# Fitting a minibinder to the ribonuclease P protein component

The binder covers a surface of the ribonuclease P protein component where helices and loops flank a β-sheet. This surface mixes hydrophobic side chains with serines, lysines and arginines.

Target sequence: MIRETRLRRREDFQRVLSAGRSKSDSLLILKTAPGSTESSRIGIVTSKKLGCAVVRNRVRRRLREILRKAEIKNSIDAVFIARSSAASVPFAELEASACNLMKRVGLVSS

Starting minibinder, 64 residues: EEILHPIKLGDFEVRIYRSGGKLVLEAEFNNGKFVIRFDDASEEDIELYIEIFLVAMEYLEELQ

Predicted complex (target, then binder):
Amino acid sequence: MIRETRLRRREDFQRVLSAGRSKSDSLLILKTAPGSTESSRIGIVTSKKLGCAVVRNRVRRRLREILRKAEIKNSIDAVFIARSSAASVPFAELEASACNLMKRVGLVSS
Amino acid sequence: EEILHPIKLGDFEVRIYRSGGKLVLEAEFNNGKFVIRFDDASEEDIELYIEIFLVAMEYLEELQ
């Protein structure tokens, strides 16, 4: 099973952020663009306004767990951007937000 | 068409405008531009889009 990998290159982030489709809600913004590799690549962006490093890492880990459960389409590059409110909500609320955005932007089927 | 005065962030300015129905935030620097475009964006949420731009710029600096 091919799992998504991490989006790491500056140029790829810039491409997704500048030209990608986006959907957002009160917790997250999700942008996507066609990928250049078979496996999809997902970046997660957290600001220092979200909290200290421990808090930012927790949000990152929760989003990665949600992504592991999701049936992500192949060959899509995506960036999640966590808003400051994402740090203070229950996991279920973060999961509902992420799943809804992934559906709306076309990162997952259904 | 510009929506707000450019915002200064350190050594550069962030321009905010609408193009092709999308809200666009961009900054120029030595070797190019950094641009983010938002679909279906309301100008009422402009502070949100500025925050996202700052977060993305900070993240990209960390990757270097």

Nothing here has been tested at the bench: all structures and effects on binding are computed. Each mutant is built from and compared with the template, meaning the best design so far. The first template is the starting design, which has no reliably predicted position on the target.

## 1. I52K/L60E

The I52K/L60E mutant ranks lower than the template. Both swaps put a charge in place of a hydrophobic side chain on the binder's helix. Neither design can be placed on the target with confidence, so contacts cannot explain the drop. The template stays.

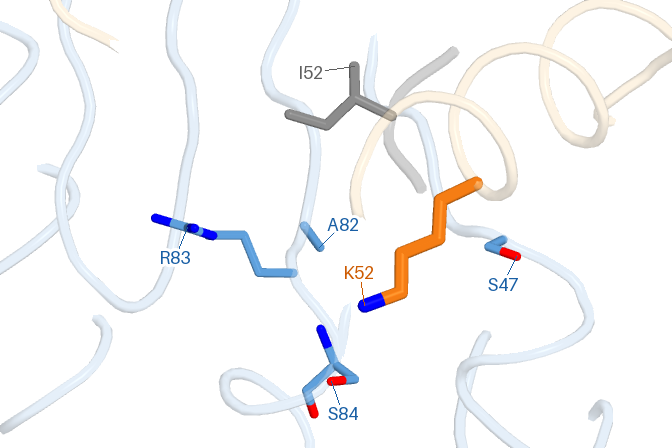
I52K near target S47, A82, R83 and S84, with the old binder overlaid on the new pose; the old side chain is gray, the new one orange and target residues blue. Each close-up shows one of several predicted models, with close polar atoms joined by dashes; a bond that most other predictions lack is treated as absent in the text.

## 2. D40E/L48E

D40E/L48E is predicted to be tolerated, ranking about level with the template. One swap lengthens an acidic loop residue, and the other adds an acid to the helix. The binding position remains uncertain, and the pair is not adopted.

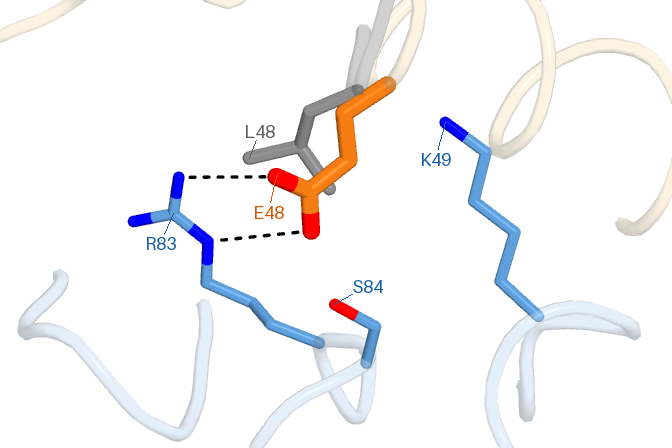
L48E near target K49, R83 and S84, with the old binder overlaid on the new pose.

## 3. D40E/L48E/V55D

With D40E/L48E/V55D, the design is expected to be a stronger binder. A defined interface now appears. Binder D55 rests against target S47 and hydrogen-bonds to it, binder E48 forms a salt bridge with target R83, and binder E40 grazes target K23.

This mutant differs from the previous one only by V55D, so that swap earns the credit in this background. A likely reason is that aspartate can accept a hydrogen bond from serine, which valine's side chain cannot. All three swaps enter the template.

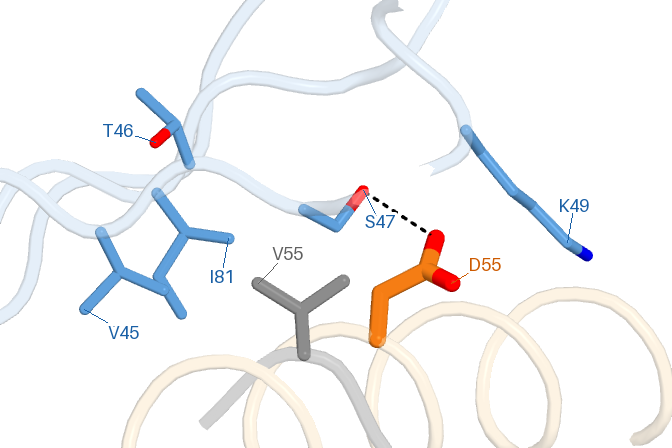
V55D beside target V45, T46, S47, K49 and I81.

## 4. V35R/Y59W/L60V

V35R/Y59W/L60V is predicted to be severely damaging. In the template, binder V35 lies against target S18, binder Y59 brushes target I44 and V45, and binder L60 leans on target F13. The mutant loses its defined placement. A bulkier ring beside a shortened neighbor may fit this hydrophobic patch poorly, though the new arginine could also be responsible. None of the swaps is kept.

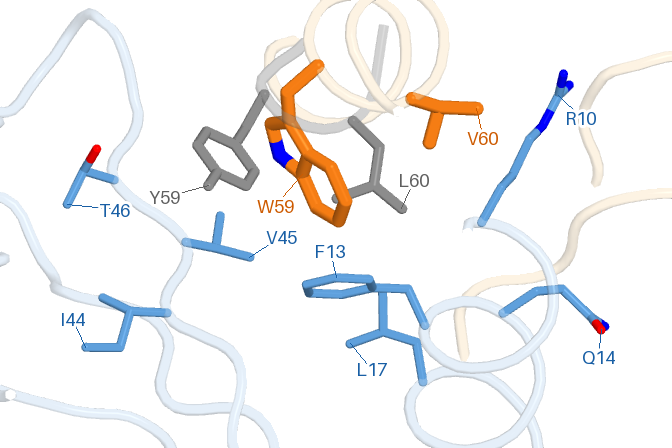
Y59W and L60V among target residues including F13, L17, I44 and V45.

## 5. R37P/D39E

R37P/D39E ranks worse and is set aside. Binder R37, on the fourth strand, hydrogen-bonds to the backbones of target L17 and S18 and uses its own backbone to bond with target K31. Binder D39 bonds to the backbone of target S22. The mutant cannot be placed reliably. Proline lacks a backbone NH and often distorts strands, which makes it the likelier cause.

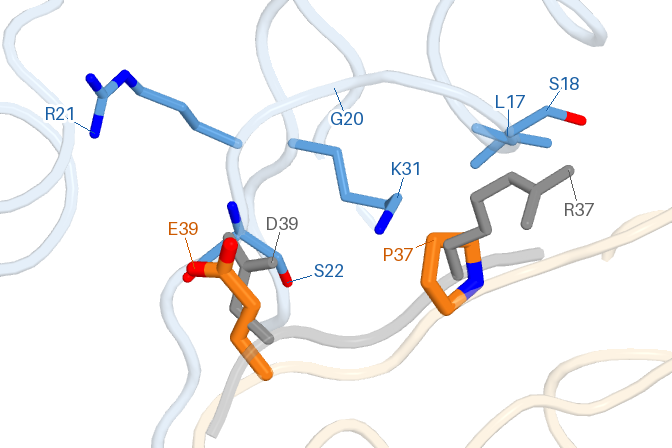
R37P and D39E with target residues including L17, S18, S22 and K31.

## 6. D39A/E61D

The ranking is essentially unchanged by D39A/E61D. Binder A39 gives up the hydrogen bond to target S22, while binder D61 makes a salt bridge with target R10, which the glutamate only skims. Elsewhere, binder E47 gains a salt bridge with target K49, but binder D55 loses its bond to target S47. Gains and losses may cancel, and the template stays.

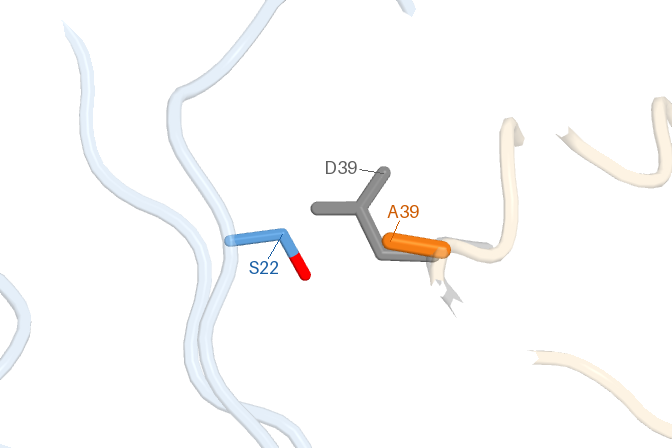
D39A beside target S22, with the old binder overlaid on the new pose.

## 7. K33P/E40F/E62D

The K33P/E40F/E62D mutant is expected to be a much weaker binder and is discarded. The old contacts hardly explain this: binder K33 and E40 only graze target Q14 and K23, respectively, and binder E62 has no lasting partner. Yet the mutant has no dependable placement. Proline in the fourth strand, or an aromatic ring replacing a loop acid, may disturb the binder itself.

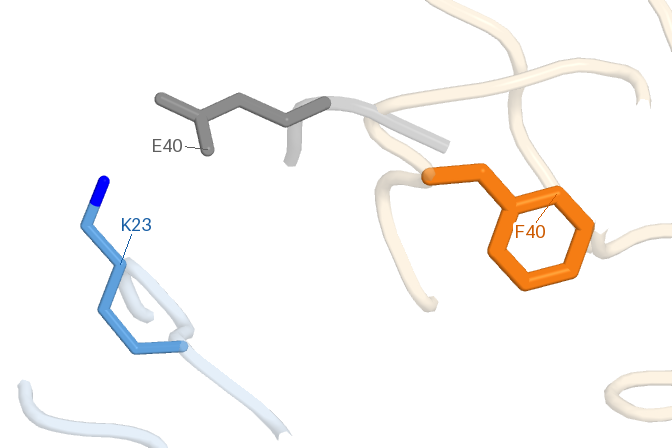
E40F near target K23, with the mutant overlaid on the template's pose.

## 8. R37K/F38T/E61Q

R37K/F38T/E61Q ranks lower, so the template holds. Before the swaps, binder F38 sits against target I29, binder R37 bonds to target L17, S18 and K31, and binder E61 just reaches target R10. Afterwards the binding position is uncertain. Threonine may be too small and polar to cover the target's isoleucine, although its effect is not isolated.

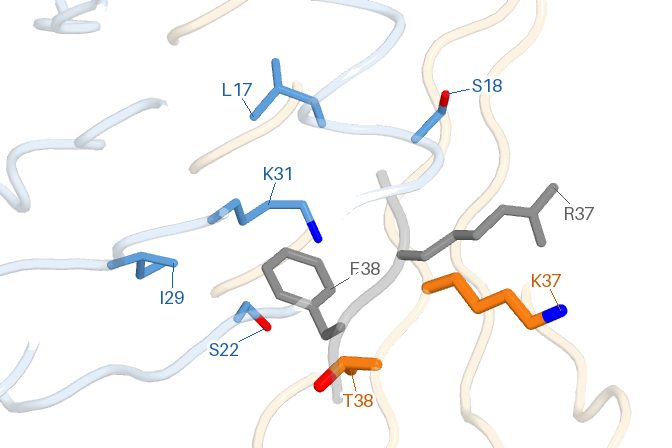
R37K and F38T near target L17, S18, S22, I29 and K31, with the mutant overlaid on the template's pose.

## 9. F34L/A56I

F34L/A56I is predicted to be advantageous. Binder A56 scarcely reaches target V45, whereas isoleucine settles against both V45 and L17 of the target. Binder L34 keeps the phenylalanine's contact with target Q14 but not with L17. Elsewhere, binder F29 now meets target R10 and Q14, and binder E40 pairs with target R104.

Better filling of hydrophobic space by binder I56 is a plausible explanation, but the swaps are only tested together. Both pass into the template.

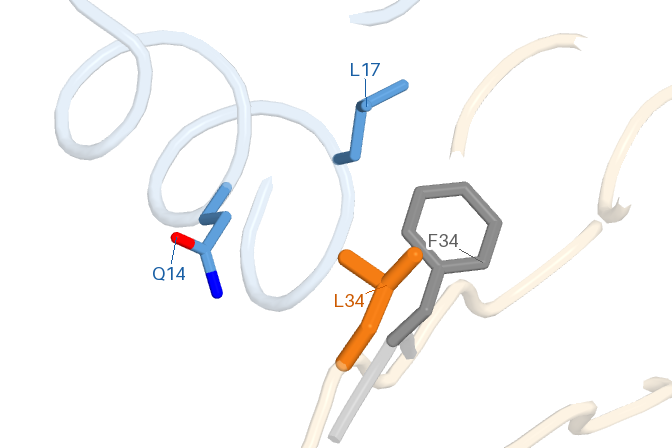
F34L beside target Q14 and L17.

## 10. V35S/I36Y/D55Q

With V35S/I36Y/D55Q, the design ranks far worse. In the template, binder D55 hydrogen-bonds to target S47 and the backbone of target K48, binder I36 rests on target L17, and binder V35 lightly contacts target L17 and S18. No trustworthy placement survives the swaps. Glutamine, longer and neutral, may miss the aspartate's bonds, and tyrosine may crowd the strand. The mutant is dropped.

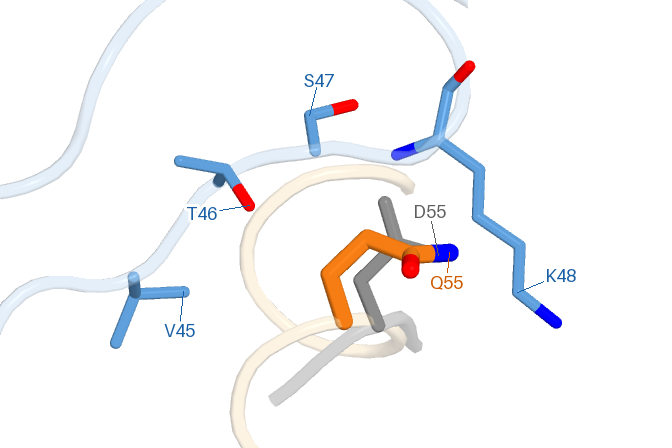
D55Q beside target V45, T46, S47 and K48.

## 11. G10R/N31G/Y59F

G10R/N31G/Y59F ranks higher and becomes the template. Binder F59 retains the tyrosine's contact with target F13 and adds target V45, suggesting that a ring without a hydroxyl suits this nonpolar patch. The backbone of binder V35 gains a hydrogen bond to target S18, while binder D39 and E40 lose their bonds to target S22 and K23.

Binder G31 makes no persistent contact, and the binder's new R10 sits near the like charge of target K48. A swap can therefore be carried forward without any evidence that it helps.

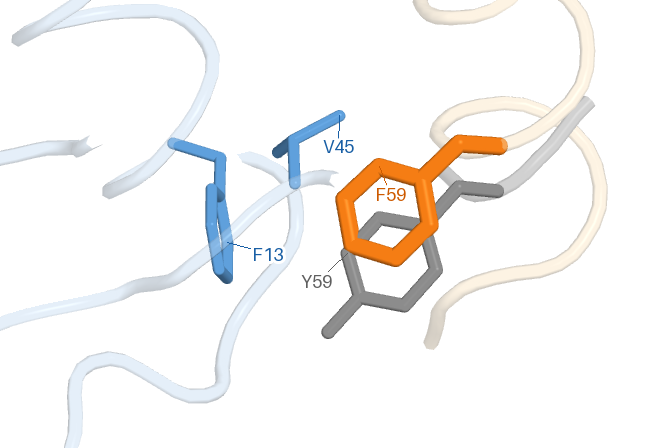
Y59F beside target F13 and V45.

## 12. L34M/E48Q

L34M/E48Q is expected to give a weaker binder. Binder M34 contacts target Q14 and L17 just as leucine does. Binder Q48, however, makes only a hydrogen bond to target R83, where glutamate makes a salt bridge and also bonds to the backbone of target S84. Binder D45 loses its bridge to the same arginine. Lost charge pairing is the more probable cause, and neither swap is retained.

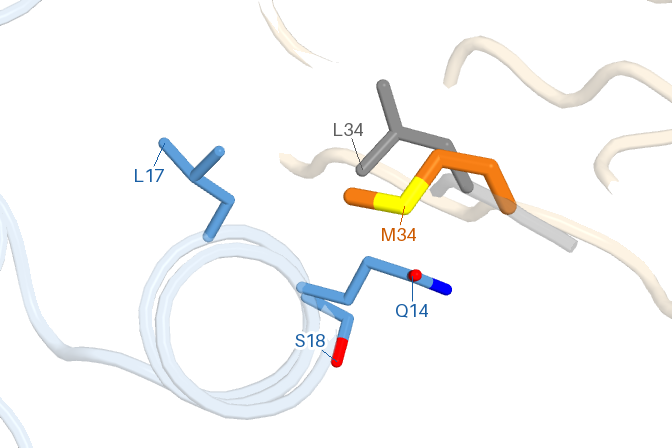
L34M beside target Q14, L17 and S18.

## 13. V35Y/Q64E

V35Y/Q64E is predicted to be damaging. Binder Y35 preserves the backbone hydrogen bond to target S18 and adds packing there. At the binder's C-terminus, Q64 has a backbone-to-backbone bond with target R10, which fades to a glancing contact with glutamate. Binder K33 also loses its backbone bond to target Q14. These losses may outweigh the added packing, and the template is unchanged.

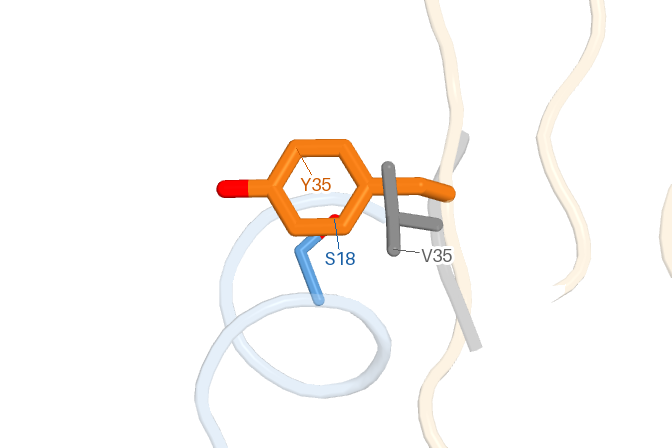
V35Y beside target S18.

## 14. L34F/D39E

The L34F/D39E mutant ranks better. The restored binder F34 contacts target Q14 and L17, as leucine does. Binder E39 skims target S22, K23 and S24, where aspartate skims only the first. Meanwhile, binder K33 loses its bond to target Q14, and binder L60 its packing with target F13.

These contacts do not clearly explain the gain, though the larger ring may cover its partners more fully. Both swaps join the template. Each earlier result at these positions involves companion swaps, which shows why a group's outcome cannot be assigned to every member.

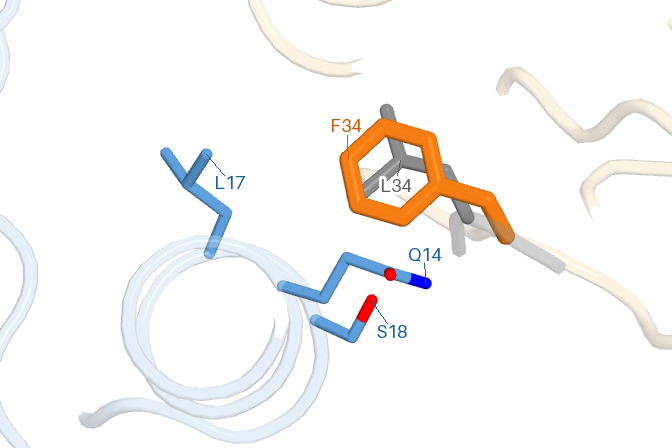
L34F beside target Q14, L17 and S18.

## 15. N30M/V35I/R37P

N30M/V35I/R37P ranks lower and is not kept. Binder M30 lies more closely against target R10 than asparagine does, but binder F29 loses its contact there. Binder I35 and P37 retain the backbone bonds to target S18 and K31, respectively, and the proline also presses against S18. Binder E39 and E40 gain bonds to target S22 and K23, while binder E48 loses its bond to the backbone of target S84. Such scattered changes suggest a shift in how the binder sits.

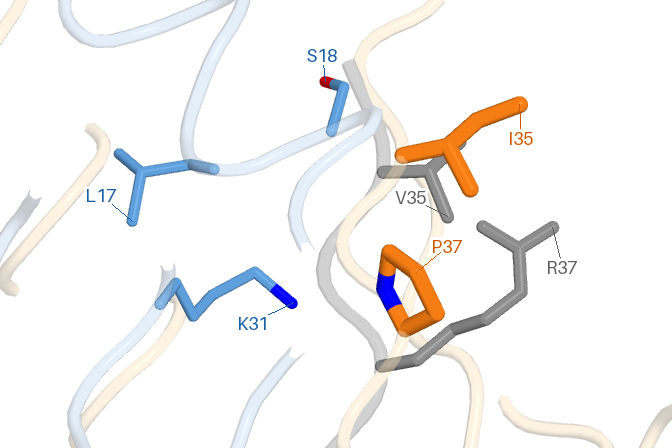
R37P and V35I near target L17, S18 and K31.

## 16. V35I/R37P

V35I/R37P is also expected to be a weaker binder, so the loss does not require N30M. The backbone bonds to target S18 and K31 again persist, and the binder's acidic loop gains contacts, but binder F29 leaves both R10 and Q14 of the target. The altered strand may favor one end of the interface at the other's expense. The template stands.

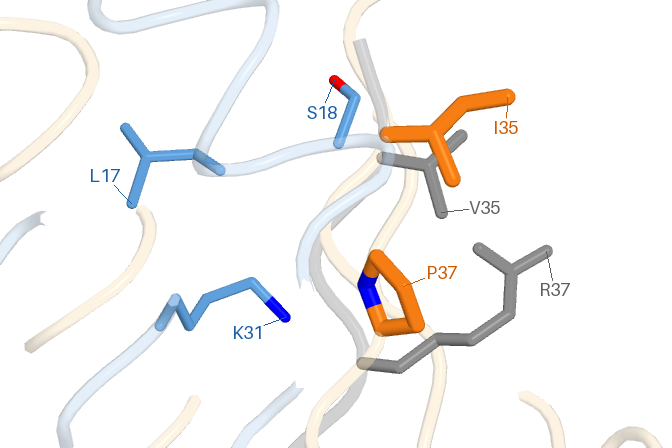
R37P and V35I with target L17, S18 and K31.

## 17. K8N/F12H/V35I

With K8N/F12H/V35I, the design ranks worse. Binder positions 8 and 12 have no stable target contact before or after, and binder I35 keeps the backbone bond to target S18. Binder I36 and E40 even gain contacts with target K31 and R104, so the interface offers no clear explanation. The swaps may affect the binder's own sheet, and none is adopted.

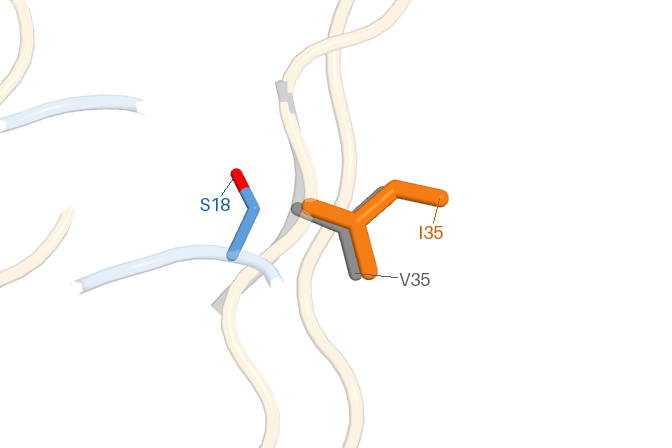
V35I beside target S18.

## The best design and what the target favors

Mutant 14 is the best design overall. It ranks far higher than the start, has a confidently predicted interface, and carries G10R/N31G/D39E/D40E/L48E/V55D/A56I/Y59F.

Final sequence: EEILHPIKLRDFEVRIYRSGGKLVLEAEFNGGKFVIRFEEASEEDIEEYIEIFLDIMEFLEELQ

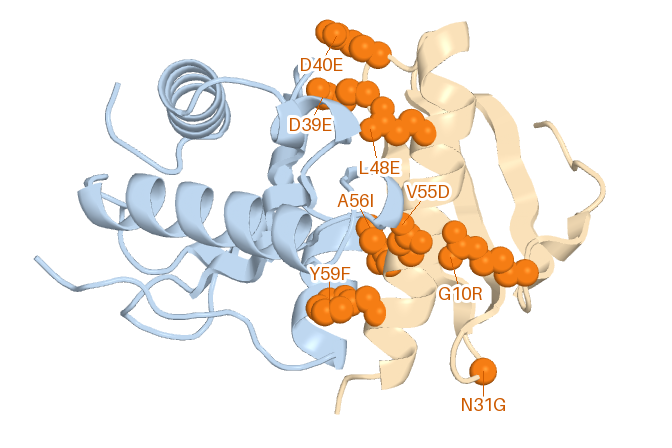
The final complex, with the target pale blue, the binder pale orange and side chains that differ from the start as orange spheres.

The predictions favor a binder helix that brings acids to the target's polar, basic residues. Aspartate at binder position 55, bonding to target S47 and the K48 backbone, has the most direct support. Binder E48 and D45 pair with target R83, and binder E58 with target K48.

They also favor substantial hydrophobic side chains over the nonpolar patch. Binder I52 and I56 cover target I81, with I56 also reaching target L17, and binder F59 covers target F13 and V45. From the sheet, binder F34 meets target Q14 and L17, binder F38 meets target I29, and binder F29 joins the helix's L60 against target R10 and Q14.

Along the binder's fourth strand, the predictions favor keeping V35 and R37, whose backbones bond to target S18 and K31. Every mutant that replaces either ranks lower, though always with other swaps present. With the same caution, they argue against proline in this strand, neutral amides at binder positions 48 and 55, and a small polar residue at binder position 38.